# Reshaping a nanobody against a Sphingobacterium adhesin protein

The target is an auto-transporter adhesin head GIN domain-containing protein from Sphingobacterium, possibly a single domain: MKLFSVFLFFIALQSCTVQRIGKKEKGSLYINTSIPAHSSLAISTEDASPFSIETKKSSTGRLKILNESEEIEMEKDKTFTLNVNQKGNIVFLNQSDQGTNIQLRVYNHTSKIIQKTNLIH

The starting binder is a nanobody: EVQLVESGGGLVQPGGSLTLSCAASGFKISTFKMAWYRQAPGKKRELVAGVDVLGYTRYMDSVKGRFTISRDNAKNSVYLQMNSLRAEDTAVYYCAAESVVRRGLEYWGQGTLVTVSS

The predicted pose of the binder on its target:
């Protein structure tokens, strides 16, 4: 049975805040930013193409990485490498009461990297 | 098999209350924004209430203060508490899920009818 295919955006919080602009070096995009308390950061490609991420946090705040296959609790100063399939996003989730800094290296991407922060308050 | 199954609809008098439930199977709702939509005959489908992966809620203006959306990730379910119901709330209510980890992936329930009538 065919339901109405209304591609519905939640009218989500549209605020996207990136505390630092990424740097391009040798085919990699380096991002150093803070994820505010009670907020998420999503990383994707403009055309939904695959990409890779290396990421670590250098502070003690709690962050989770969400992707299609797993939820990962990030450990301080541990590097996580993730390969993101076509149409995939990587989402960093901060459910804590404090902002948490994160470092990202995005590589193997073939289109512009999109950063979206869901800012709460 | 992926499913969203709504329940709790029915006939209720104006001023009454109903609780709608949406049970998900075949996937975990923890990485999805969840929402209730409604559609009255001859009208466009409209967003009623939503809850994001962090638990923050939003509502259409006409239901604020009367409806409450909640999610229970452990039970893989979403609820809509509807209080102070009015005739204008009569519609088929649909549960919907939108993935935050896979672009374009969304799931819809079959709907449950709510009729508010004397």
């Amino acid at each position: 049975m065919k339901l109405f295919s209304v591609f519905l955006f939640f009218i989500a919080l549209q605020s996207c805040t990136v505390q630092r602009i990424g740097k391009k070096e040798k085919g990699s995009l380096y991002i150093n930013t803070s994820i505010p308390a009670h907020s998420s950061l999503a990383i994707s490609t403009e055309d939904a193409s695959p990409f890779s991420i290396e990421t670590k946090k250098s502070s003690t705040g709690r962050l989770k990485i969400l992707n299609e296959s797993e939820e990962i609790e990030m450990e301080k100063d541990k590097t996580f490498t993730l390969n993101v399939n076509q149409k995939g996003n990587i989402v960093f989730l901060n459910q804590s009461d404090q902002g948490t800094n994160i470092q990202l290296r995005v590589y193997n991407h073939t289109s512009k990297i999109i950063q979206k922060t869901n800012l709460i308050h | 098999e992926v499913q969203l199954v709504e329940s709790g609809g029915g006939l209720v008098q104006p001023g009454g209350s109903l609780t709608l439930s949406c049970a998900a199977s075949g996937f975990k709702i923890s990485t999805f924004k969840m929402a209730w939509y409604r559609q009255a005959p001859g009208k466009k489908r409209e967003l009623v209430a939503g809850v994001d992966v962090l638990g923050y809620t939003r509502y259409m203006d006409s239901v604020k203060g009367r409806f409450t959306i909640s999610r229970d990730n452990a039970k893989n379910s979403v609820y809509l508490q509807m209080n102070s119901l009015r005739a204008e709330d009569t519609a088929v209510y649909y549960c919907a899920a939108e993935s935050v980890v896979r672009r374009g992936l969304e799931y819809w329930g079959q709907g449950t009818l709510v009729t508010v009538s004397s």

At the starting site, the binder's CDR1 loop meets target L66 and E71, and CDR2 rests against target S39, L93 and I120. CDR3 touches target L66 to E68 and forms backbone hydrogen bonds with target K87 and N89. Numbering runs sequentially along each chain, not by an antibody scheme.

All structures and binding outcomes here are computed, with no experiment behind them.

## Step 1

True or false: V101Q binds less tightly than the starting design.

Prediction: True, far less tightly. Binder V101 nestles against target L66, N67 and E68, its backbone bonded to target N89. With glutamine, no reliable pose emerges, perhaps because a longer, polar side chain fits poorly here.

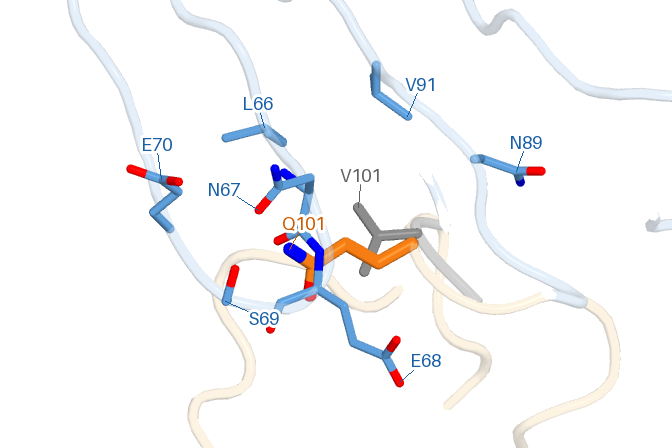
V101Q overlaid on the earlier pose, old side chain gray and new orange, with target L66, E68 and N89 in blue. These views use one predicted model apiece and draw its polar contacts as dashes; the text follows the consensus of the predictions, so the two can differ.

## Step 2

Does K33Y outperform the running best at binding?

Prediction: Yes, and it is carried forward. Neither residue at this CDR1 position touches the target steadily, but the pose shifts and binder V53 meets target L93. The benefit may be indirect.

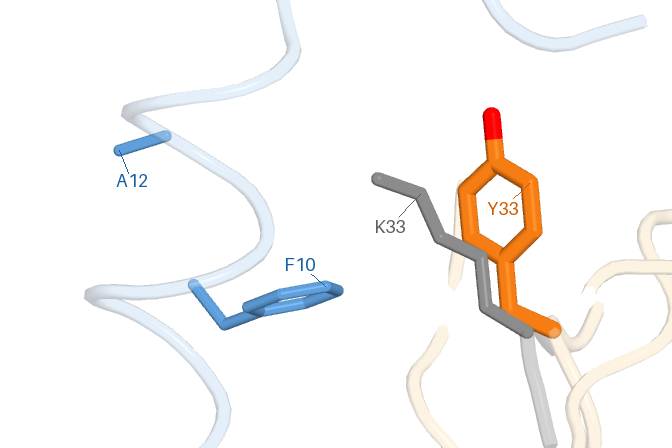
K33Y with target F10 and A12.

## Step 3

Does binding rise after T31Y, Y56S, V101K and R103W?

Prediction: No, it falls sharply, leaving no dependable pose. All the replaced residues touch the target: binder Y56, for example, lies against target H38 and H121, and binder R103 bonds to target S44, T45, E46 and K87. No single change can be blamed.

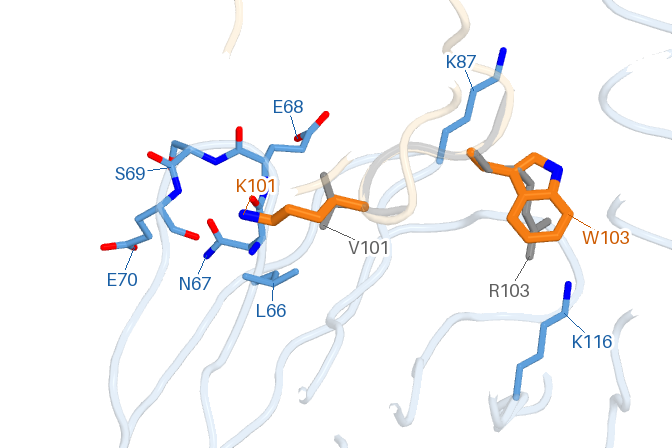
R103W and V101K on the earlier pose, with target L66 and K87.

## Step 4

Are D52F, V101I, R102N and E106Y tolerated without loss of affinity?

Prediction: No, much affinity is lost, and placement becomes uncertain. Asparagine lacks the charge behind binder R102's salt bridge to target E68, and isoleucine may crowd valine's spot. Binder D52 and E106 only graze the target, though their replacements could also contribute.

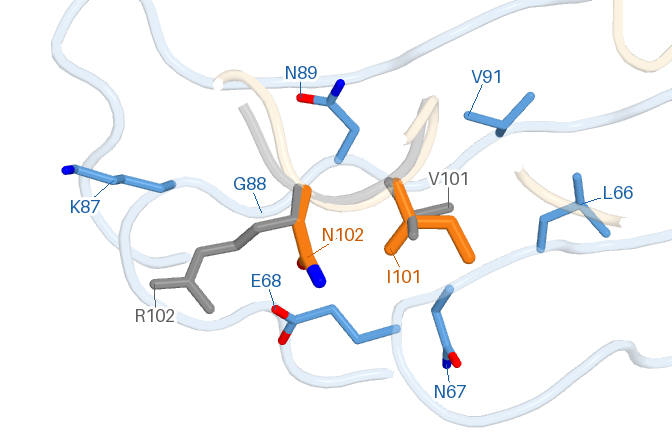
V101I and R102N on the earlier pose, with target E68 and N89.

## Step 5

Any binding benefit from E98M, R103S, G104Y and E106L?

Prediction: None; together they are a serious liability. The rewritten CDR3 yields no convincing pose. Serine probably cannot match binder R103's reach to target T45 and E46, while replacing binder G104 may restrict the loop, but these effects are not separated.

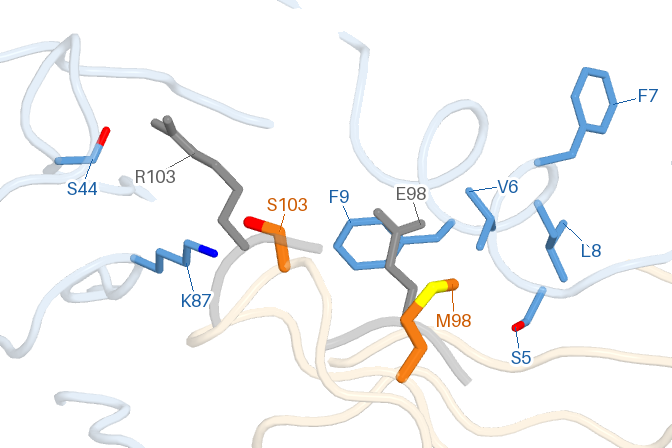
R103S and E98M with target L8, S44 and K87.

## Step 6

After V101N and E106I, does the binder attach better than before?

Prediction: No, far less well, with no settled pose. Binder E106 merely brushes target L8, so polar asparagine in valine's place beside target L66 is the likelier culprit, echoing step 1.

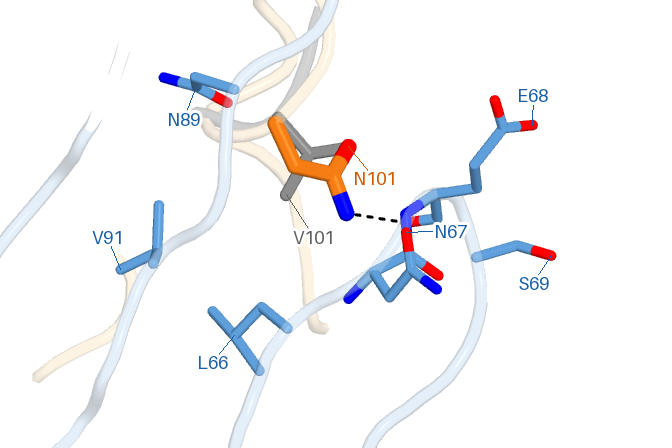
V101N with target L66, E68 and N89.

## Step 7

True or false: V101Y binds less tightly than the running best.

Prediction: True, by a wide margin. The binder can no longer be placed reliably. The space valine fills against target L66, N67 and E68 seems too small for an aromatic ring.

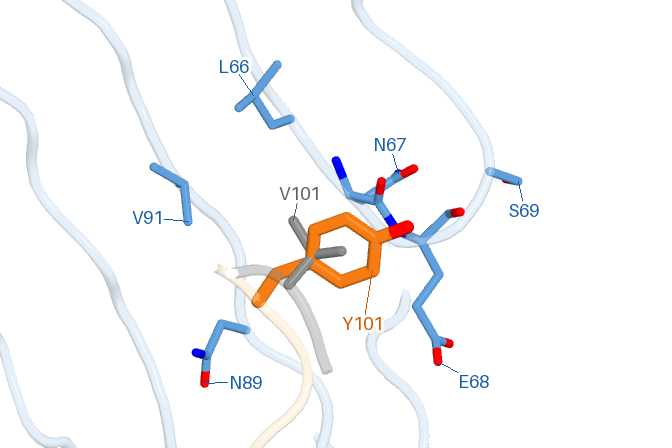
V101Y on the earlier pose, with target L66, N67 and E68.

## Step 8

Does T31K with R58E outperform the running best?

Prediction: Yes, and both changes stay. Where threonine leans on target L66, lysine hydrogen-bonds to the backbone of target N67, E68 and E70, whose carbonyls plausibly suit its positive tip. Binder position 58 trades target F10 for slight contact with target I120 and H121. The pose shifts, and binder S30 loses its bond to target E71. Either change may account for the gain.

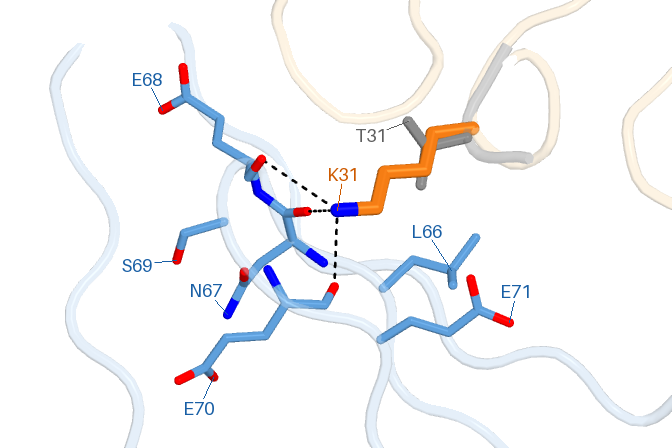
T31K with target N67, E68 and E70.

## Step 9

Does binding rise after D52L?

Prediction: No, it falls steeply. Both side chains at this CDR2 position touch target I120, but the pose moves. Although binder K31 gains target L66, binder Y56 loses its bond to target H38 and binder V100 leaves target V91. Leucine may nudge the binder out of alignment.

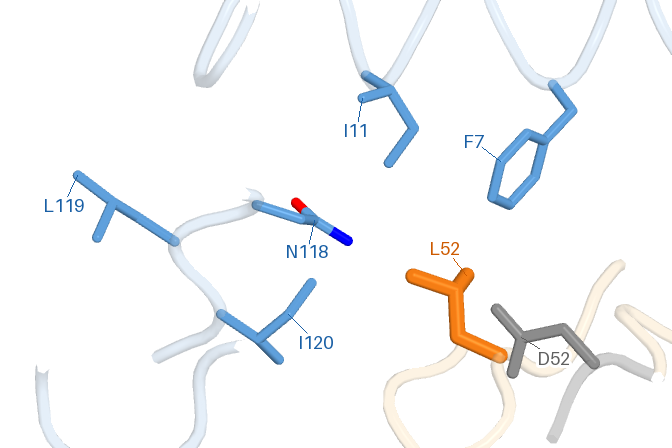
D52L with target L119 and I120.

## Step 10

Are V101H and R103W tolerated without loss of affinity?

Prediction: No, affinity drops heavily, and no credible pose remains. Both positions pair with the target's backbone, at N89 and K87 respectively, and bulky rings may prevent that close approach.

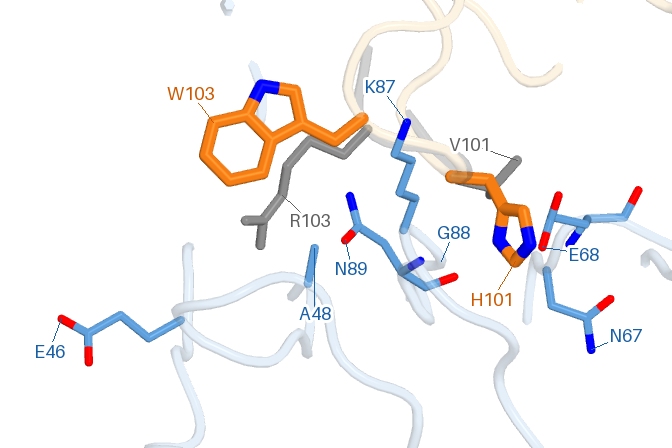
R103W and V101H on the earlier pose, with target K87 and N89.

## Step 11

Any binding benefit from I29L, S30R, Y56I and R103L?

Prediction: Yes, and the set joins the running best. Binder R30 turns a glancing contact into a salt bridge with target E71, despite positive target K64 nearby. Binder L103 gives up arginine's bonds to target T45 and E46 but keeps the backbone bond to target K87, lying along K87, G88 and N89.

Binder I56 keeps target I120 while losing the bond to target H38, and binder E58 settles against target I120 and H121. Binder position 29 has no steady contact either way. The credit belongs to the group.

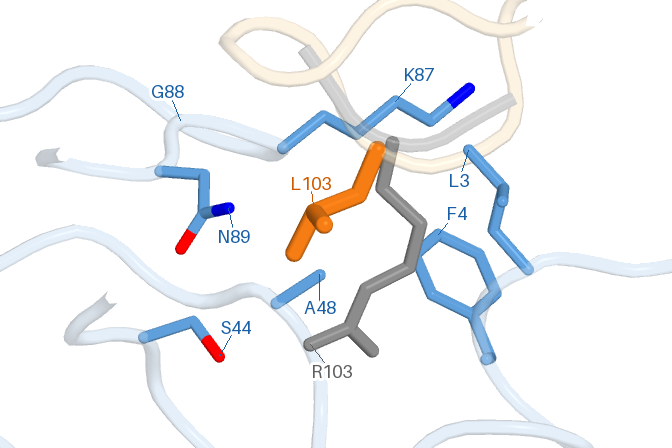
R103L with target K87, G88 and N89.

## Step 12

After D52I and V100N, does the binder attach better?

Prediction: No, much less well, and its position is unresolved. Binder D52 touches target L119 and I120, while binder V100 sits against target V91 and L119. Asparagine probably suits that hydrophobic patch poorly, though step 9 also makes replacing D52 suspect.

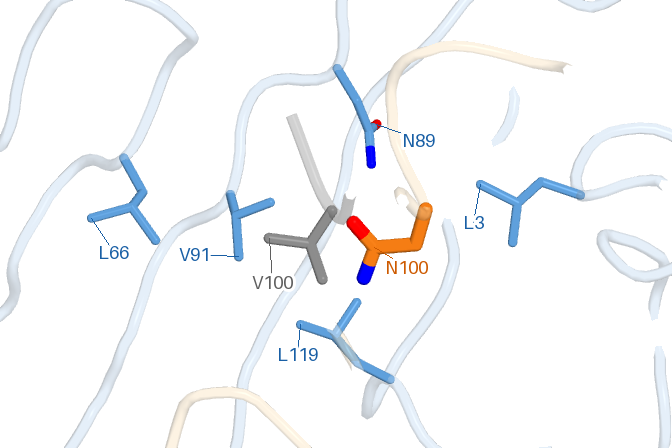
V100N on the earlier pose, with target V91 and L119.

## Step 13

True or false: E106D binds less tightly than the running best.

Prediction: True, much less tightly, with no trustworthy pose. Binder E106 has no steady target partner, so contacts do not explain this.

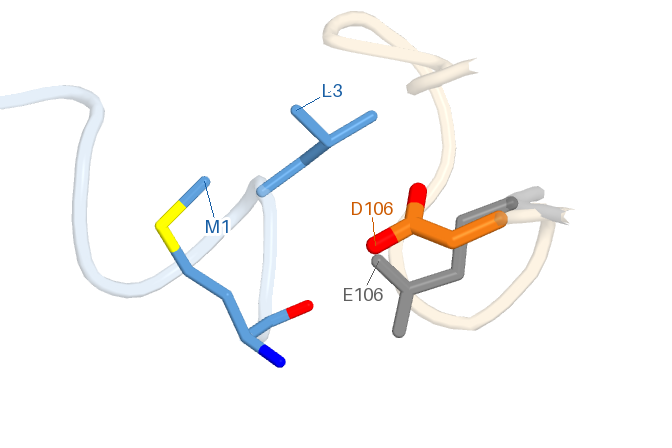
E106D on the earlier pose, with target M1 and L3.

## Step 14

Does Y33N outperform the running best?

Prediction: No, it underperforms. By now binder Y33 rests on target I120 and H121, hydrogen-bonding to the latter. Asparagine meets target F10 instead, and binder D52 and I56 lose target I120 as the pose shifts. The ring seems to help hold the target's C-terminal end.

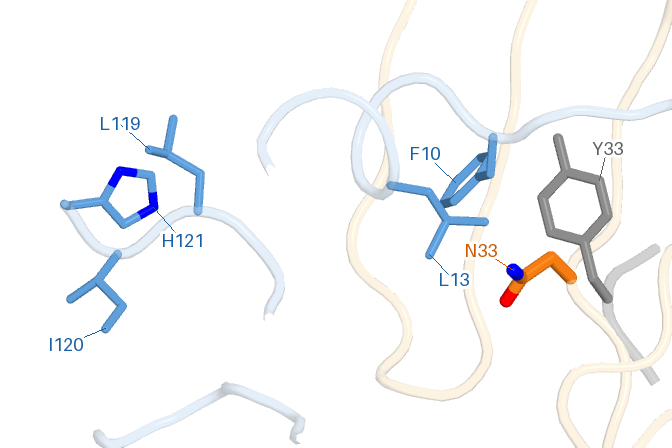
Y33N with target F10, I120 and H121.

## Step 15

Does binding rise after E98H and G104T?

Prediction: No, it falls a long way, without a clear pose. Binder E98 hydrogen-bonds to target H121, while binder G104 has no steady contact. Losing that bond, glycine's flexibility or both could be responsible.

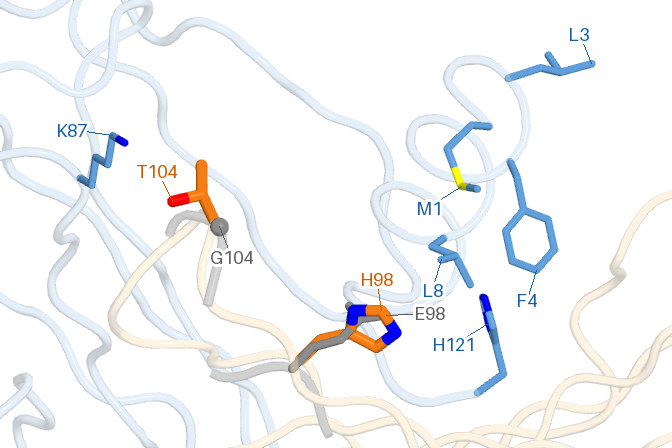
E98H and G104T with target K87 and H121.

## Step 16

Is L103P tolerated without loss of affinity?

Prediction: No, the loss is large. Of leucine's contacts with target K87, G88 and N89, only N89 remains, and binder D52 loses target L119. Proline lacks an amide hydrogen and constrains the loop, which likely explains the missing backbone bond to target K87.

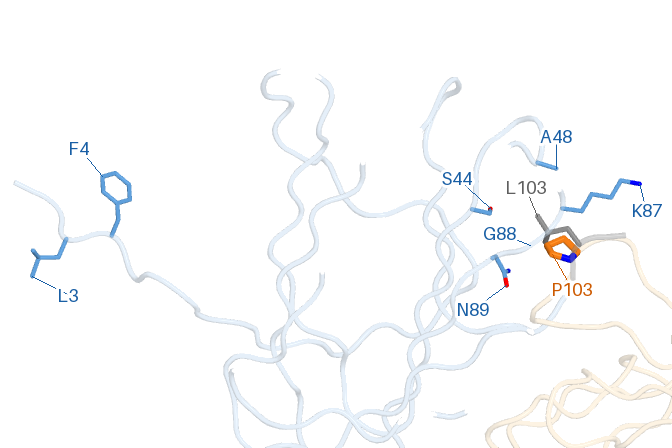
L103P with target K87, G88 and N89.

## Step 17

Any binding benefit from K31H?

Prediction: None; it is a liability. Histidine keeps target L66 and bonds to target E71, but forfeits lysine's bonds to the backbone of target N67, E68 and E70. Lysine's reach and charge appear to matter.

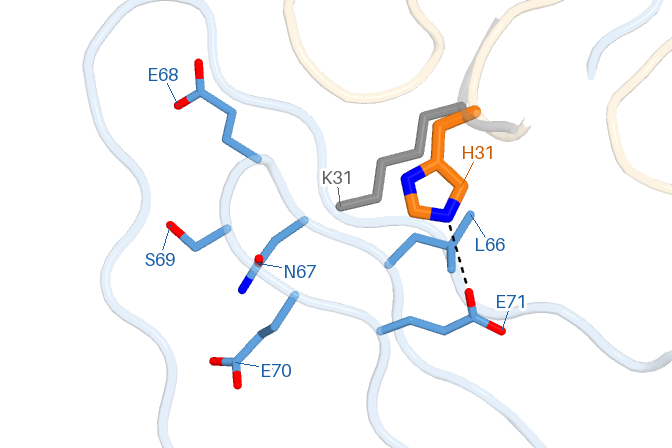
K31H with target L66, E70 and E71.

## Step 18

After F32H and L103G, does the binder attach better?

Prediction: No, far less well, and no reliable placement is found. Glycine has no side chain to lay along target K87 to N89. Binder F32 lacks steady target contact but might support CDR1, so either change could contribute.

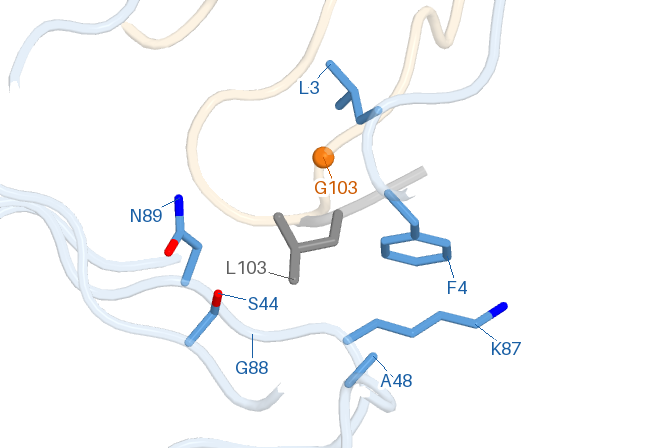
L103G on the earlier pose, with target K87 and N89.

## Which design comes out best?

The step 11 design, carrying I29L, S30R, T31K, K33Y, Y56I, R58E and R103L, is predicted to bind far better than the start, with a confidently modelled interface: EVQLVESGGGLVQPGGSLTLSCAASGFKLRKFYMAWYRQAPGKKRELVAGVDVLGITEYMDSVKGRFTISRDNAKNSVYLQMNSLRAEDTAVYYCAAESVVRLGLEYWGQGTLVTVSS

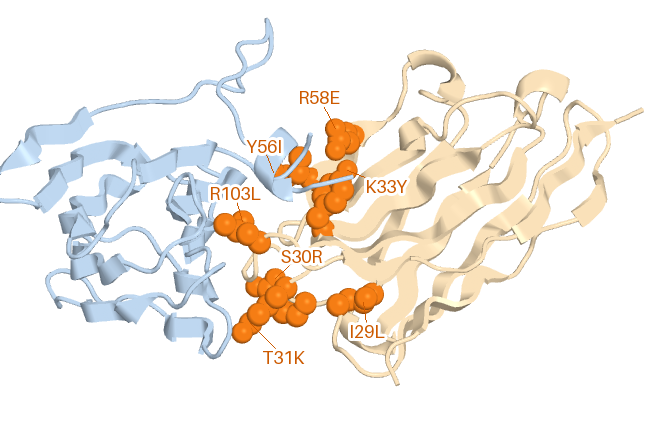
The final complex, target pale blue and binder pale orange, with changed side chains as orange spheres.

## What does this target want from a binder?

The predictions favor a CDR3 that pairs with the backbone of target K87 and N89, with compact valines at binder positions 100 and 101 and leucine at 103. Binder R102 adds a salt bridge to target E68.

In CDR1, they favor a long, positive K31 reaching the backbone around target E68, and an aromatic Y33 against target I120 and H121. Binder R30 pairs with target E71, hydrophobic binder V53 and L54 cover target L93, and binder E58 and E98 bond to target H121, though none of these is tested alone.

The predictions argue against bulky or polar residues at binder position 101, proline at 103 and hydrophobic replacements for D52. Even a conservative change without a direct contact, such as E106D, can cost much of the predicted binding.